# Designing an antibody Fv against a DUF1918 domain

The target is a DUF1918 domain-containing protein from Agromyces, and the sequence used may be a single domain of it. The binding site spans several strands and their adjoining loops. Everything said here about structures and binding comes from computational prediction, not measurement.

Target sequence: MEVIELRQTRELAAGDTLVNVHGRRFEVTKLVRVGRGIRVHYLTPEGDPGFFTAAPDAMSRVAAPIVVGSHAA

Starting Fv: VH: QVQLQQSGTELKKPGASVKISCKATGYDVVDYKMEWIKQRPGHGLEWIGEIFAQFVVINYNENFKGKATFTANTSSNTVYMQLSSLTSEDSAVYYCARQGSDGYLDYWGQGTLVTVSA VL: DIVMTQSQKFMSTSVGDRVSVTCKASQNVDDFLAWYQEKPGQSPKTLIYSTSNRHSGVPDRFTGSASGTDFTLTITNVQSEDLAEYFCQQGYDYLLTFGGGTKLEIK

A model of the two together, with the target as the first chain:
């Protein structure tokens, strides 16, 4: 069970799962600072490499697992 | 057969807003960044910004923050740019263009002429 | 910002000639450099991507090359239909920037 959260580009890490607007899942493989931005490398669901470059504070859709006790503080 | 079809010519008065559509055929708009480009005589080509609808990632040129706003309707395979508080400096041809895998623009829309006059 | 400079604003040539359009980046852009052709009354058309790769349908008389941050579009055997304005563009950063353009006239 997972939720979709918005996360800033600067807070992404290798192993994170990006979720597109159709629900497809893309694995973040590495992040590289490029000029004023961050290049986010990923694998498509088919295993093909891709990337996008964005401002550090730009938001992305990330899957995060629901953990028992995390939402009831 | 990738095509980008933009909405038609707009004649506007200062202070108004305009919303330009860019309908894609031949591919899913979520899979590629869409760029917006302004062209005026004497100013060459200016990058306004981009939307990557896949993850809803939006980047603006600082000069166009507050001027331009991007949205997408994935069910109609269409992206939009709205320009607010129009002035004569906003009179231009505006292009949408799809970004290919290496930061180049592989397909261009036909352009939308916006004319702002009193 | 990465400034792209096309110092030649106008160039004139003849059918059959070889012409070179130049573009200088203000910093390293790796190979993320593209060339576009804009004919009068038409939208821009992609010629070259990744410095030297021809976009689909582009004749092989168009070639791209680089030395450091100096980029060149070379047109051999110039044809009358090559009358256009040519723009370079970098895609290294998310902030895309274009050269100012070079208008090619055919005598």
């Amino acid at each position: 069970m997972e939720v979709i959260e918005l996360r800033q580009t600067r807070e992404l890490a290798a192993g994170d799962t990006l979720v597109n607007v159709h629900g497809r899942r893309f694995e973040v493989t590495k992040l590289v600072r490029v000029g004023r931005g961050i290049r986010v490398h990923y694998l498509t669901p088919e295993g093909d490499p891709g990337f996008f470059t964005a401002a550090p504070d730009a938001m992305s859709r990330v899957a995060a697992p629901i953990v028992v006790g995390s939402h009831a503080a | 057969q990738v095509q980008l079809q933009q909405s038609g010519t707009e004649l506007k008065k200062p202070g108004a807003s305009v919303k330009i559509s860019c309908k894609a055929t031949g591919y899913d708009v979520v899979d590629y960044k869409m760029e917006w480009i302004k062209q005026r005589p004497g100013h060459g080509l200016e990058w306004i910004g981009e939307i990557f609808a896949q993850f809803v990632v939006i980047n603006y040129n600082e000069n166009f923050k507050g001027k331009a706003t991007f949205t997408a309707n994935t069910s109609s395979n269409t992206v939009y740019m709205q320009l607010s508080s129009l002035t004569s400096e906003d009179s231009a041809v505006y292009y949408c263009a799809r970004q290919g895998s290496d930061g180049y623009l592989d397909y261009w829309g036909q352009g939308t002429l916006v004319t702002v006059s009193a | 910002d990465i400034v792209m400079t096309q110092s030649q604003k106008f160039m004139s040539t003849s059918v059959g000639d070889r012409v070179s359009v130049t573009c200088k980046a203000s910093q390293n852009v790796d190979d993320f450099l593209a060339w576009y052709q804009e004919k009068p009354g038409q939208s821009p058309k992609t010629l070259i991507y990744s410095t030297s790769n021809r976009h689909s349908g582009v004749p092989d008389r168009f070639t791209g090359s680089a030395s450091g941050t100096d980029f060149t579009l070379t047109i051999t055997n110039v044809q009358s239909e090559d009358l256009a304005e040519y723009f370079c563009q970098q895609g290294y950063d998310y902030l895309l920037t274009f050269g100012g353009g070079t208008k090619l006239e055919i005598k």

Antibody residues are marked HC (heavy chain) or LC (light chain), and unmarked residues belong to the target. Numbering is sequential along each chain.

Initially, CDR-H2 lies against a largely hydrophobic patch around L18, F26 and F52, while CDR-L3 meets V34, R36 and T53 to A55. Each step is compared with the parent, the best design so far.

## Step 1: HC F52L, HC Q54L, LC Y92D

In CDR-H2, HC F52 packs against the target's F52, and HC Q54 hydrogen-bonds to N20 and the V21 backbone. LC Y92, in CDR-L3, contacts V34 and R39. Together, the substitutions are predicted to impair binding severely, and no reliable pose emerges. Losing two aromatic rings and a polar anchor may be too much at once.

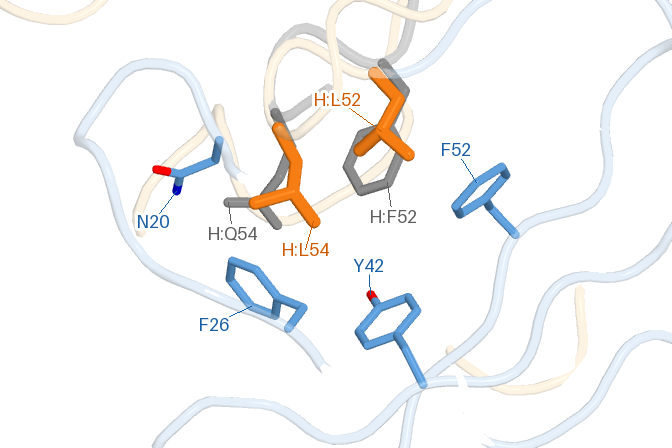
HC Q54L and HC F52L near N20, F26 and F52, with old side chains gray, new ones orange and target residues blue. Here and below, any dashes link polar atoms that lie close in one sampled model; some don't hold up in repeat predictions, and the text doesn't count them.

## Step 2: LC D93E

LC D93, in CDR-L3, only grazes V34 to G37. Modelled affinity is essentially unchanged, so the parent stays. The longer glutamate forms a salt bridge with R36 and a hydrogen bond to its backbone, but the cost of ordering flexible, hydrated side chains may cancel the gain.

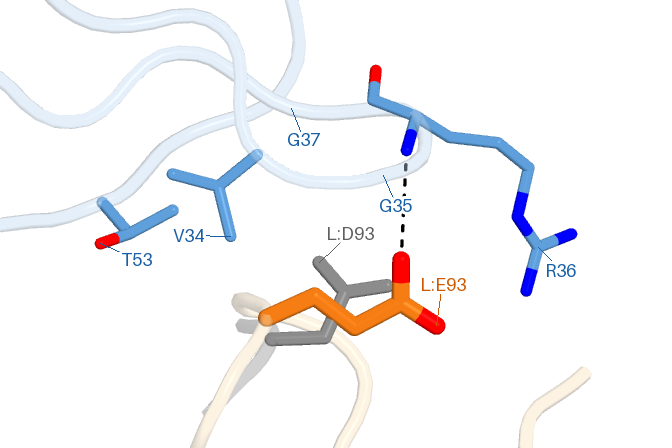
LC D93E beside V34, G35, R36 and G37.

## Step 3: HC F52L, HC Q54L, LC Y94L

The CDR-H2 pair from step 1 now accompanies a substitution at LC Y94, whose ring rests on R36, G37 and T53 to A55. The combination is computed to be highly unfavorable, without a dependable pose. The shared pair is a plausible cause, though leucine would also cover less surface than tyrosine.

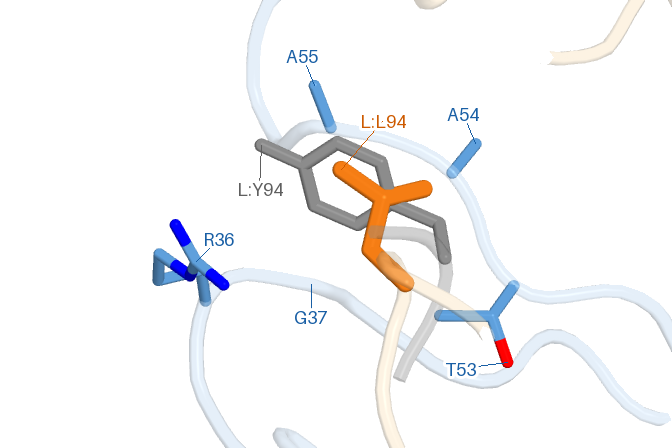
LC Y94L beside R36, G37 and T53 to A55.

## Step 4: HC A53L, HC F55T, HC V56I

Within CDR-H2, HC F55 covers L18, V19, N20, F26 and F52, whereas HC A53 and HC V56 make only glancing contacts. The modelled interaction gets much weaker. The new leucine adds little and the isoleucine reaches R61, but threonine contacts only F52 and S60, and HC Q54 loses its hydrogen bonds. Threonine is probably too small for this patch.

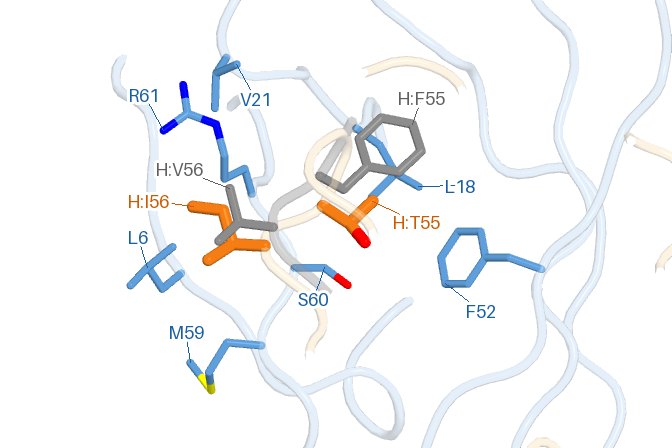
HC F55T and HC V56I near L18, V21, F52, S60 and R61.

## Step 5: HC K33E, HC Q54L, HC F55M

HC K33, in CDR-H1, donates a hydrogen bond to the T53 backbone. Replacing it along with the N20-binding glutamine and its neighboring phenylalanine is expected to reduce affinity sharply. Glutamate cannot donate that bond, leucine moves onto the L18 patch, and methionine retains only F52. The loop appears to sit differently.

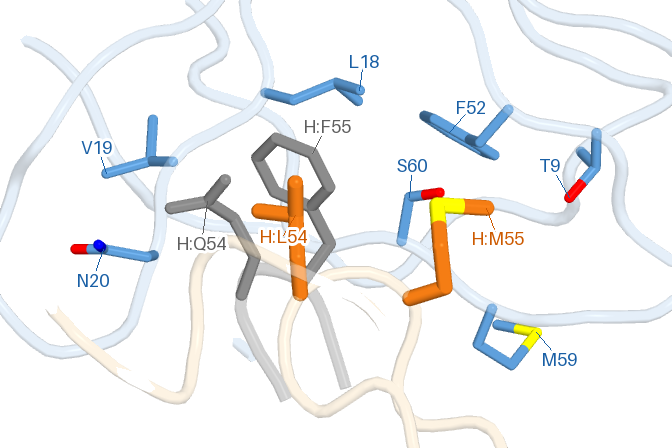
HC F55M and HC Q54L near L18, V19, N20 and F52.

## Step 6: HC Q99R

HC Q99, in CDR-H3, has no persistent target contact. The substitution is predicted to improve binding and is carried forward. Arginine makes no lasting contact either, so the interface does not explain the gain; an effect on loop shape or charge is possible.

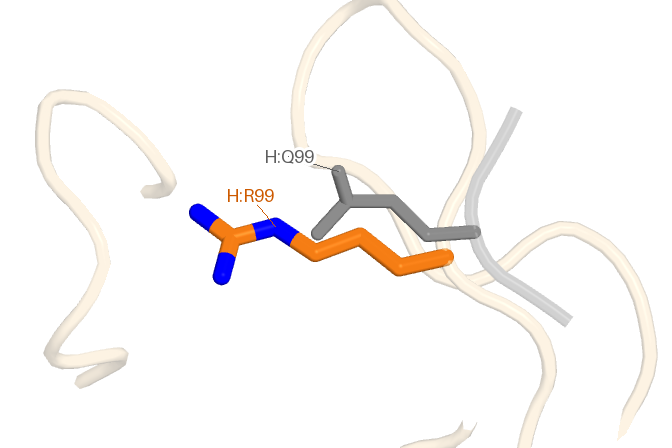
HC Q99R, with no target residue near enough to draw.

## Step 7: HC D102R, LC F32A, LC L95W

HC D102, in CDR-H3, makes no stable contact. In this parent, LC F32 (CDR-L1) brushes R39 and LC L95 (CDR-L3) brushes R36. The modelled interaction gets stronger, and all three substitutions are kept. Only the tryptophan engages the target, packing against R36. Aromatic rings suit arginine, but this step cannot assign credit.

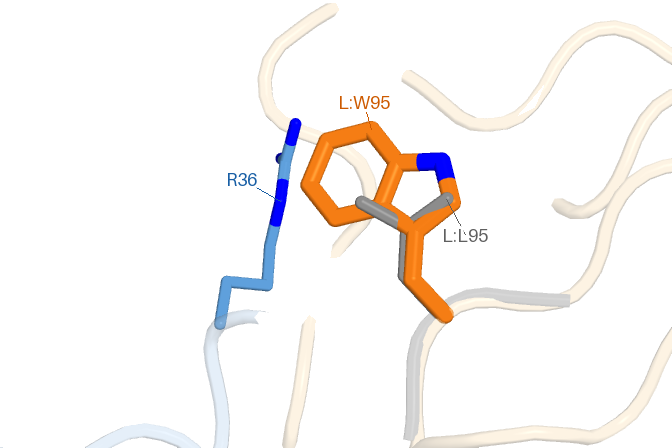
LC L95W beside R36.

## Step 8: HC K33L, HC V56I, LC W95Y

HC K33 bonds to the T53 backbone, HC V56 skims V21, M59 and R61, and LC W95 lies against R36. Predicted binding holds level, and the parent remains. Leucine loses the bond, isoleucine packs on V21, and tyrosine preserves the R36 contact. Either the lysine's bond is dispensable or the added packing offsets it.

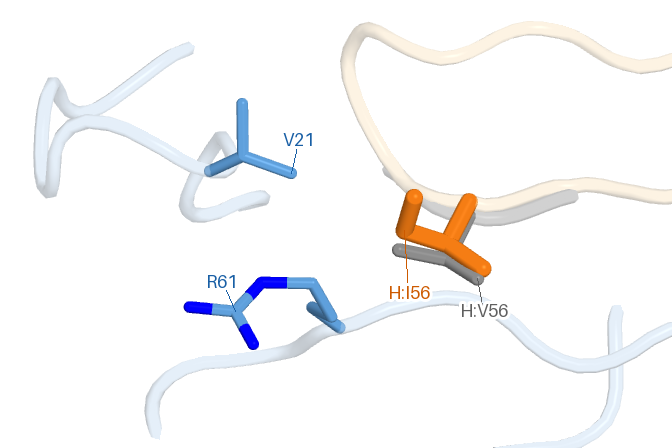
HC V56I beside V21 and R61.

## Step 9: HC E50L, HC S101N, LC Y92K

HC E50 (CDR-H2) and HC S101 (CDR-H3) lightly touch T53 and F51, respectively. LC Y92 covers V34 and G35 and makes a backbone hydrogen bond with R39. A large drop in affinity is predicted. Both HC replacements lose contact, the new lysine merely grazes R39, and HC K33 releases T53. Lost ring packing and repulsion from R39 may contribute.

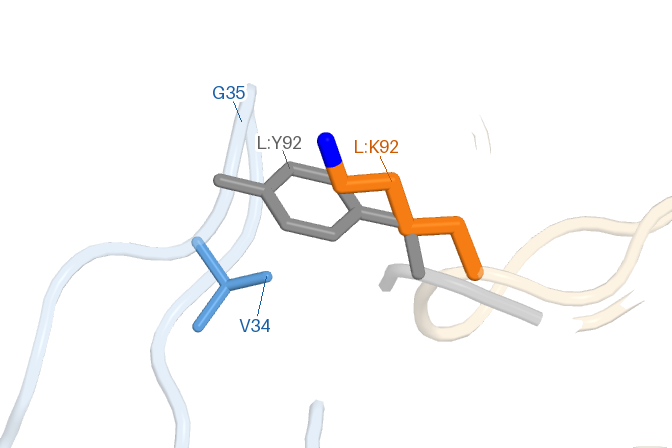
LC Y92K beside V34 and G35.

## Step 10: LC D93N

In the current parent, LC D93 packs against V34 and bonds to the R36 backbone. The substitution is computed to be neutral and is not retained. Asparagine bonds to the V34 backbone instead, while LC Y94 loses R36. Negative charge seems unnecessary here.

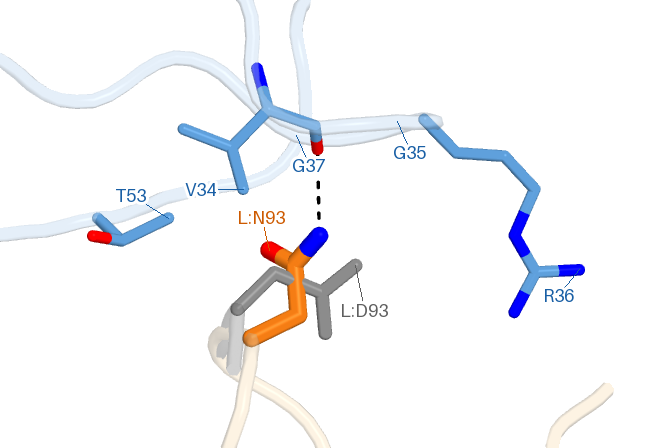
LC D93N beside V34, G35 and R36.

## Step 11: HC D28E, HC Q54L, HC F55L

HC D28, in CDR-H1, now just reaches H22. HC Q54 bonds to N20 and V21, and HC F55 covers its patch, now including Y42. These substitutions are expected to reduce affinity greatly. Glutamate loses H22, HC L54 keeps only F26, and HC L55 gives up V19 and N20. New bonds from HC K65 to D57 and HC T74 to H22 apparently cannot make up for the loosened grip around N20.

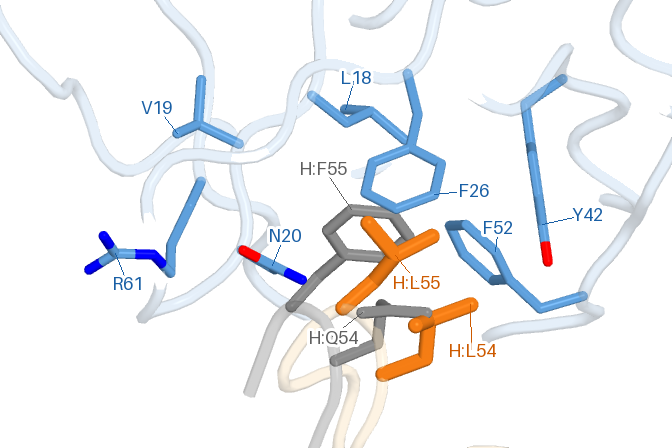
HC F55L and HC Q54L near L18, N20, F26, Y42 and F52.

## Step 12: HC K33H

Here only the lysine that bonds to the T53 backbone changes. The result is computed to be unfavorable. Histidine packs against F52 but lacks the bond. Since leucine was tolerated in step 8, either the ring fits poorly or that step's other substitutions compensated.

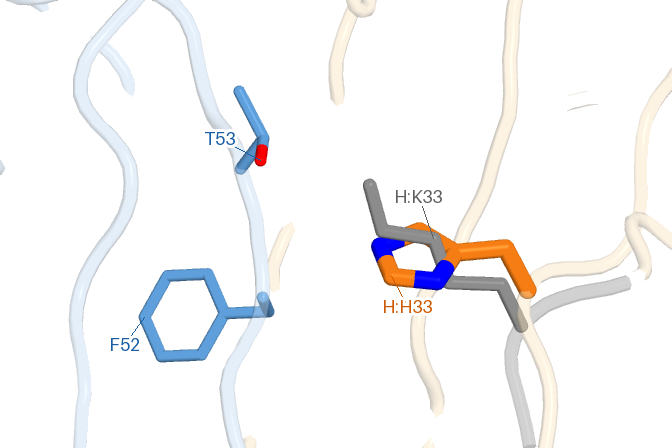
HC K33H beside F52 and T53.

## Step 13: HC V30D, HC F55D, LC Y92W

HC V30, in CDR-H1, rests on V21, HC F55 on the hydrophobic patch, and LC Y92 on V34 and G35. Modelled binding weakens drastically, leaving no trustworthy pose. Placing two carboxylates against nonpolar surface is likely costly, and the tryptophan cannot be judged separately.

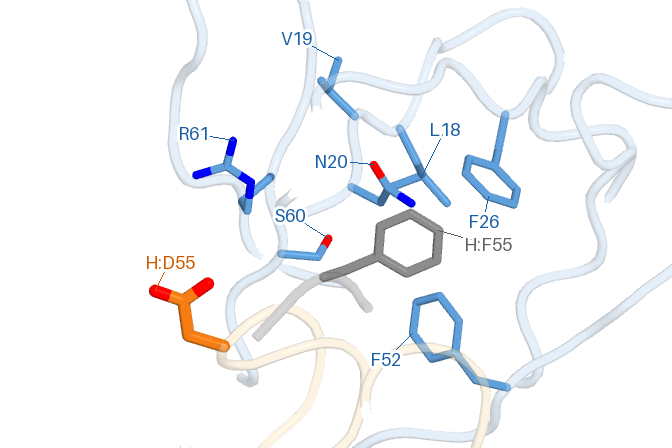
HC F55D near L18, F26 and F52, with the variant laid onto the parent's pose.

## Step 14: HC D28A, LC Y92T, LC Y94D

HC D28 grazes H22, while the two CDR-L3 tyrosines cover V34 to G37 and T53 to A55. The set is predicted to impair binding heavily. The pose shifts: alanine loses H22, threonine skims R39, and aspartate forms a salt bridge with R39 and a hydrogen bond with T53. Several HC contacts disappear, suggesting that these polar bonds cannot replace the rings in positioning the Fv.

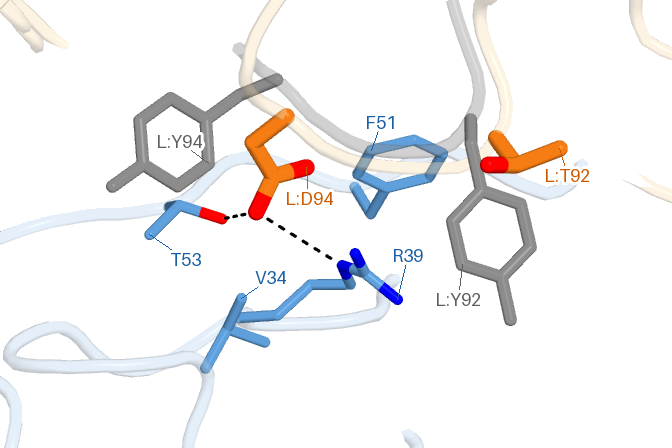
LC Y94D and LC Y92T near V34, R39 and T53, with the parent laid onto the new pose.

## Step 15: HC V30I

HC V30 packs against V21. Adding one methylene is expected to enhance affinity, and this variant becomes the parent. Isoleucine only brushes N20, V21 and H22, so the contacts offer no clear explanation.

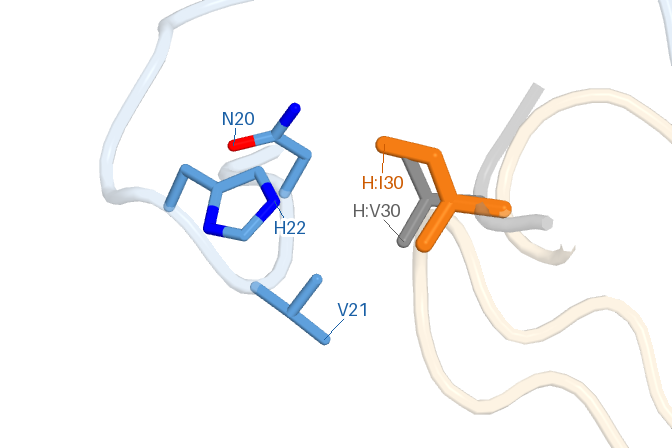
HC V30I beside N20, V21 and H22.

## Step 16: HC V57M, LC D93Y, LC Y94H

HC V57, in CDR-H2, contacts F52 and S60. LC D93 bonds to the R36 backbone, and LC Y94 spans R36, G37 and T53 to A55. The modelled interaction gets far weaker. Methionine trades S60 for A54, the new tyrosine packs on V34 and G35 without the bond, and histidine misses R36. HC N59 also loses A54 and its bond to A55, perhaps crowded out by methionine.

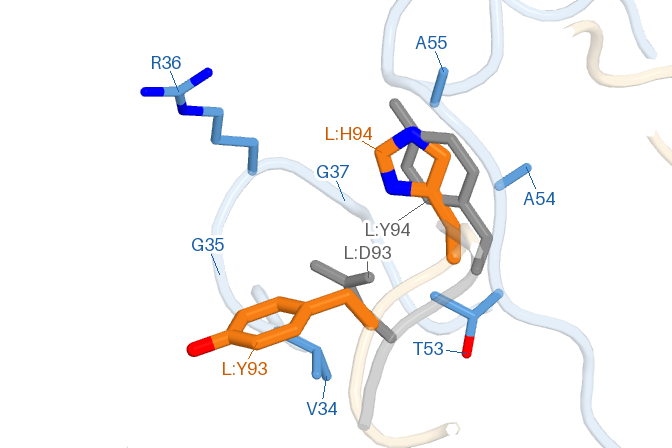
LC Y94H and LC D93Y near V34, R36 and T53 to A55.

## Step 17: HC I30R, HC F55V, LC Y94F

HC I30 sits lightly beside V21, while HC F55 and LC Y94 each cover a broad surface. This combination is computed to be strongly unfavorable, and its pose is unresolved. Valine probably underfills the hydrophobic patch, though the added charge or the missing hydroxyl could also matter.

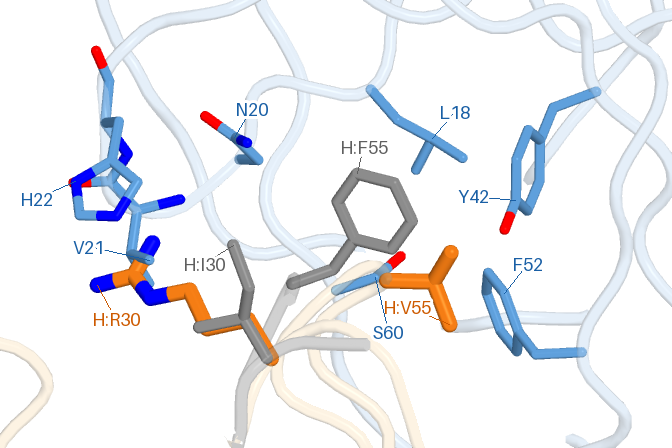
HC F55V and HC I30R near L18, V21, H22 and F52, with the variant laid onto the parent's pose.

## Step 18: LC W95L

LC W95 packs against R36. Restoring leucine leaves predicted affinity about the same, so tryptophan stays. The R36 contact vanishes at little apparent cost, suggesting that the gain in step 7 owes more to HC D102R, LC F32A or both.

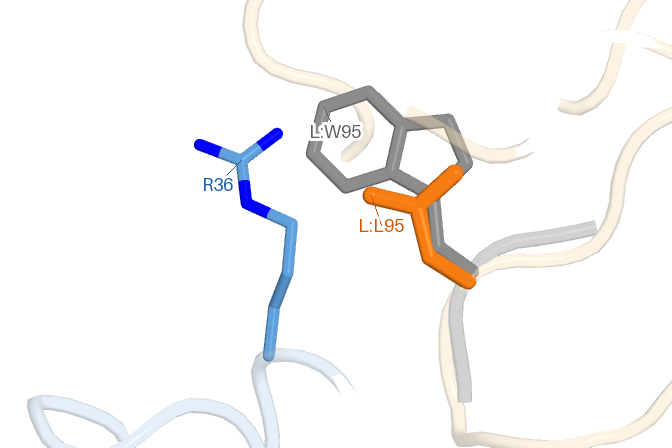
LC W95L beside R36.

## The resulting design

The best design comes from step 15 and carries HC V30I, HC Q99R, HC D102R, LC F32A and LC L95W. It is predicted to bind far better than the starting Fv, with a confidently modelled interface.

Final Fv: VH: QVQLQQSGTELKKPGASVKISCKATGYDVIDYKMEWIKQRPGHGLEWIGEIFAQFVVINYNENFKGKATFTANTSSNTVYMQLSSLTSEDSAVYYCARRGSRGYLDYWGQGTLVTVSA VL: DIVMTQSQKFMSTSVGDRVSVTCKASQNVDDALAWYQEKPGQSPKTLIYSTSNRHSGVPDRFTGSASGTDFTLTITNVQSEDLAEYFCQQGYDYWLTFGGGTKLEIK

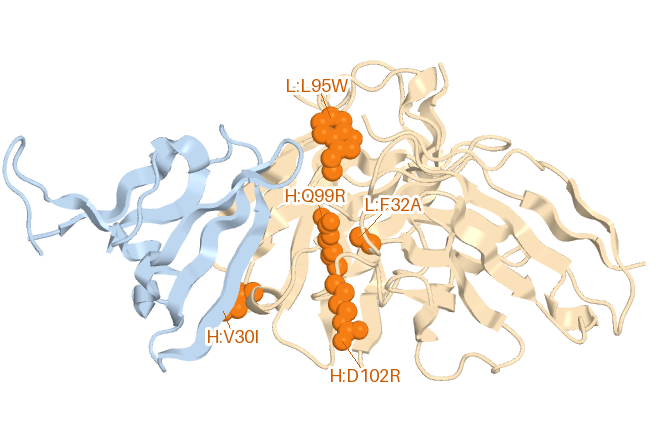
The final complex, with the target pale blue, the binder pale orange and side chains that differ from the start as orange spheres.

## What this target wants

The predictions favor an intact CDR-H2: a large aromatic at HC 55 over L18, F26, Y42 and F52, another at HC 52, and a compact hydrophobic residue at HC 57. Hydrogen-bonding amides belong beside them, with HC Q54 meeting N20 and HC N59 meeting the T53 and A55 backbone. Lysine at HC 33 also bonds to T53 and is preferred over histidine.

In CDR-L3, the models favor tyrosine at LC 94 and, more tentatively, at LC 92. LC 93 accepts aspartate, glutamate or asparagine, and LC 95 tolerates aromatics or leucine, while framework residue LC D1 pairs with R36.

The predicted gains come from the periphery, including isoleucine at HC 30 and arginine at HC 99. The models argue against shrinking or charging the central aromatics, or replacing HC Q54 with leucine, although these substitutions were only tested in combinations. An extra salt bridge alone is no guarantee of stronger predicted binding.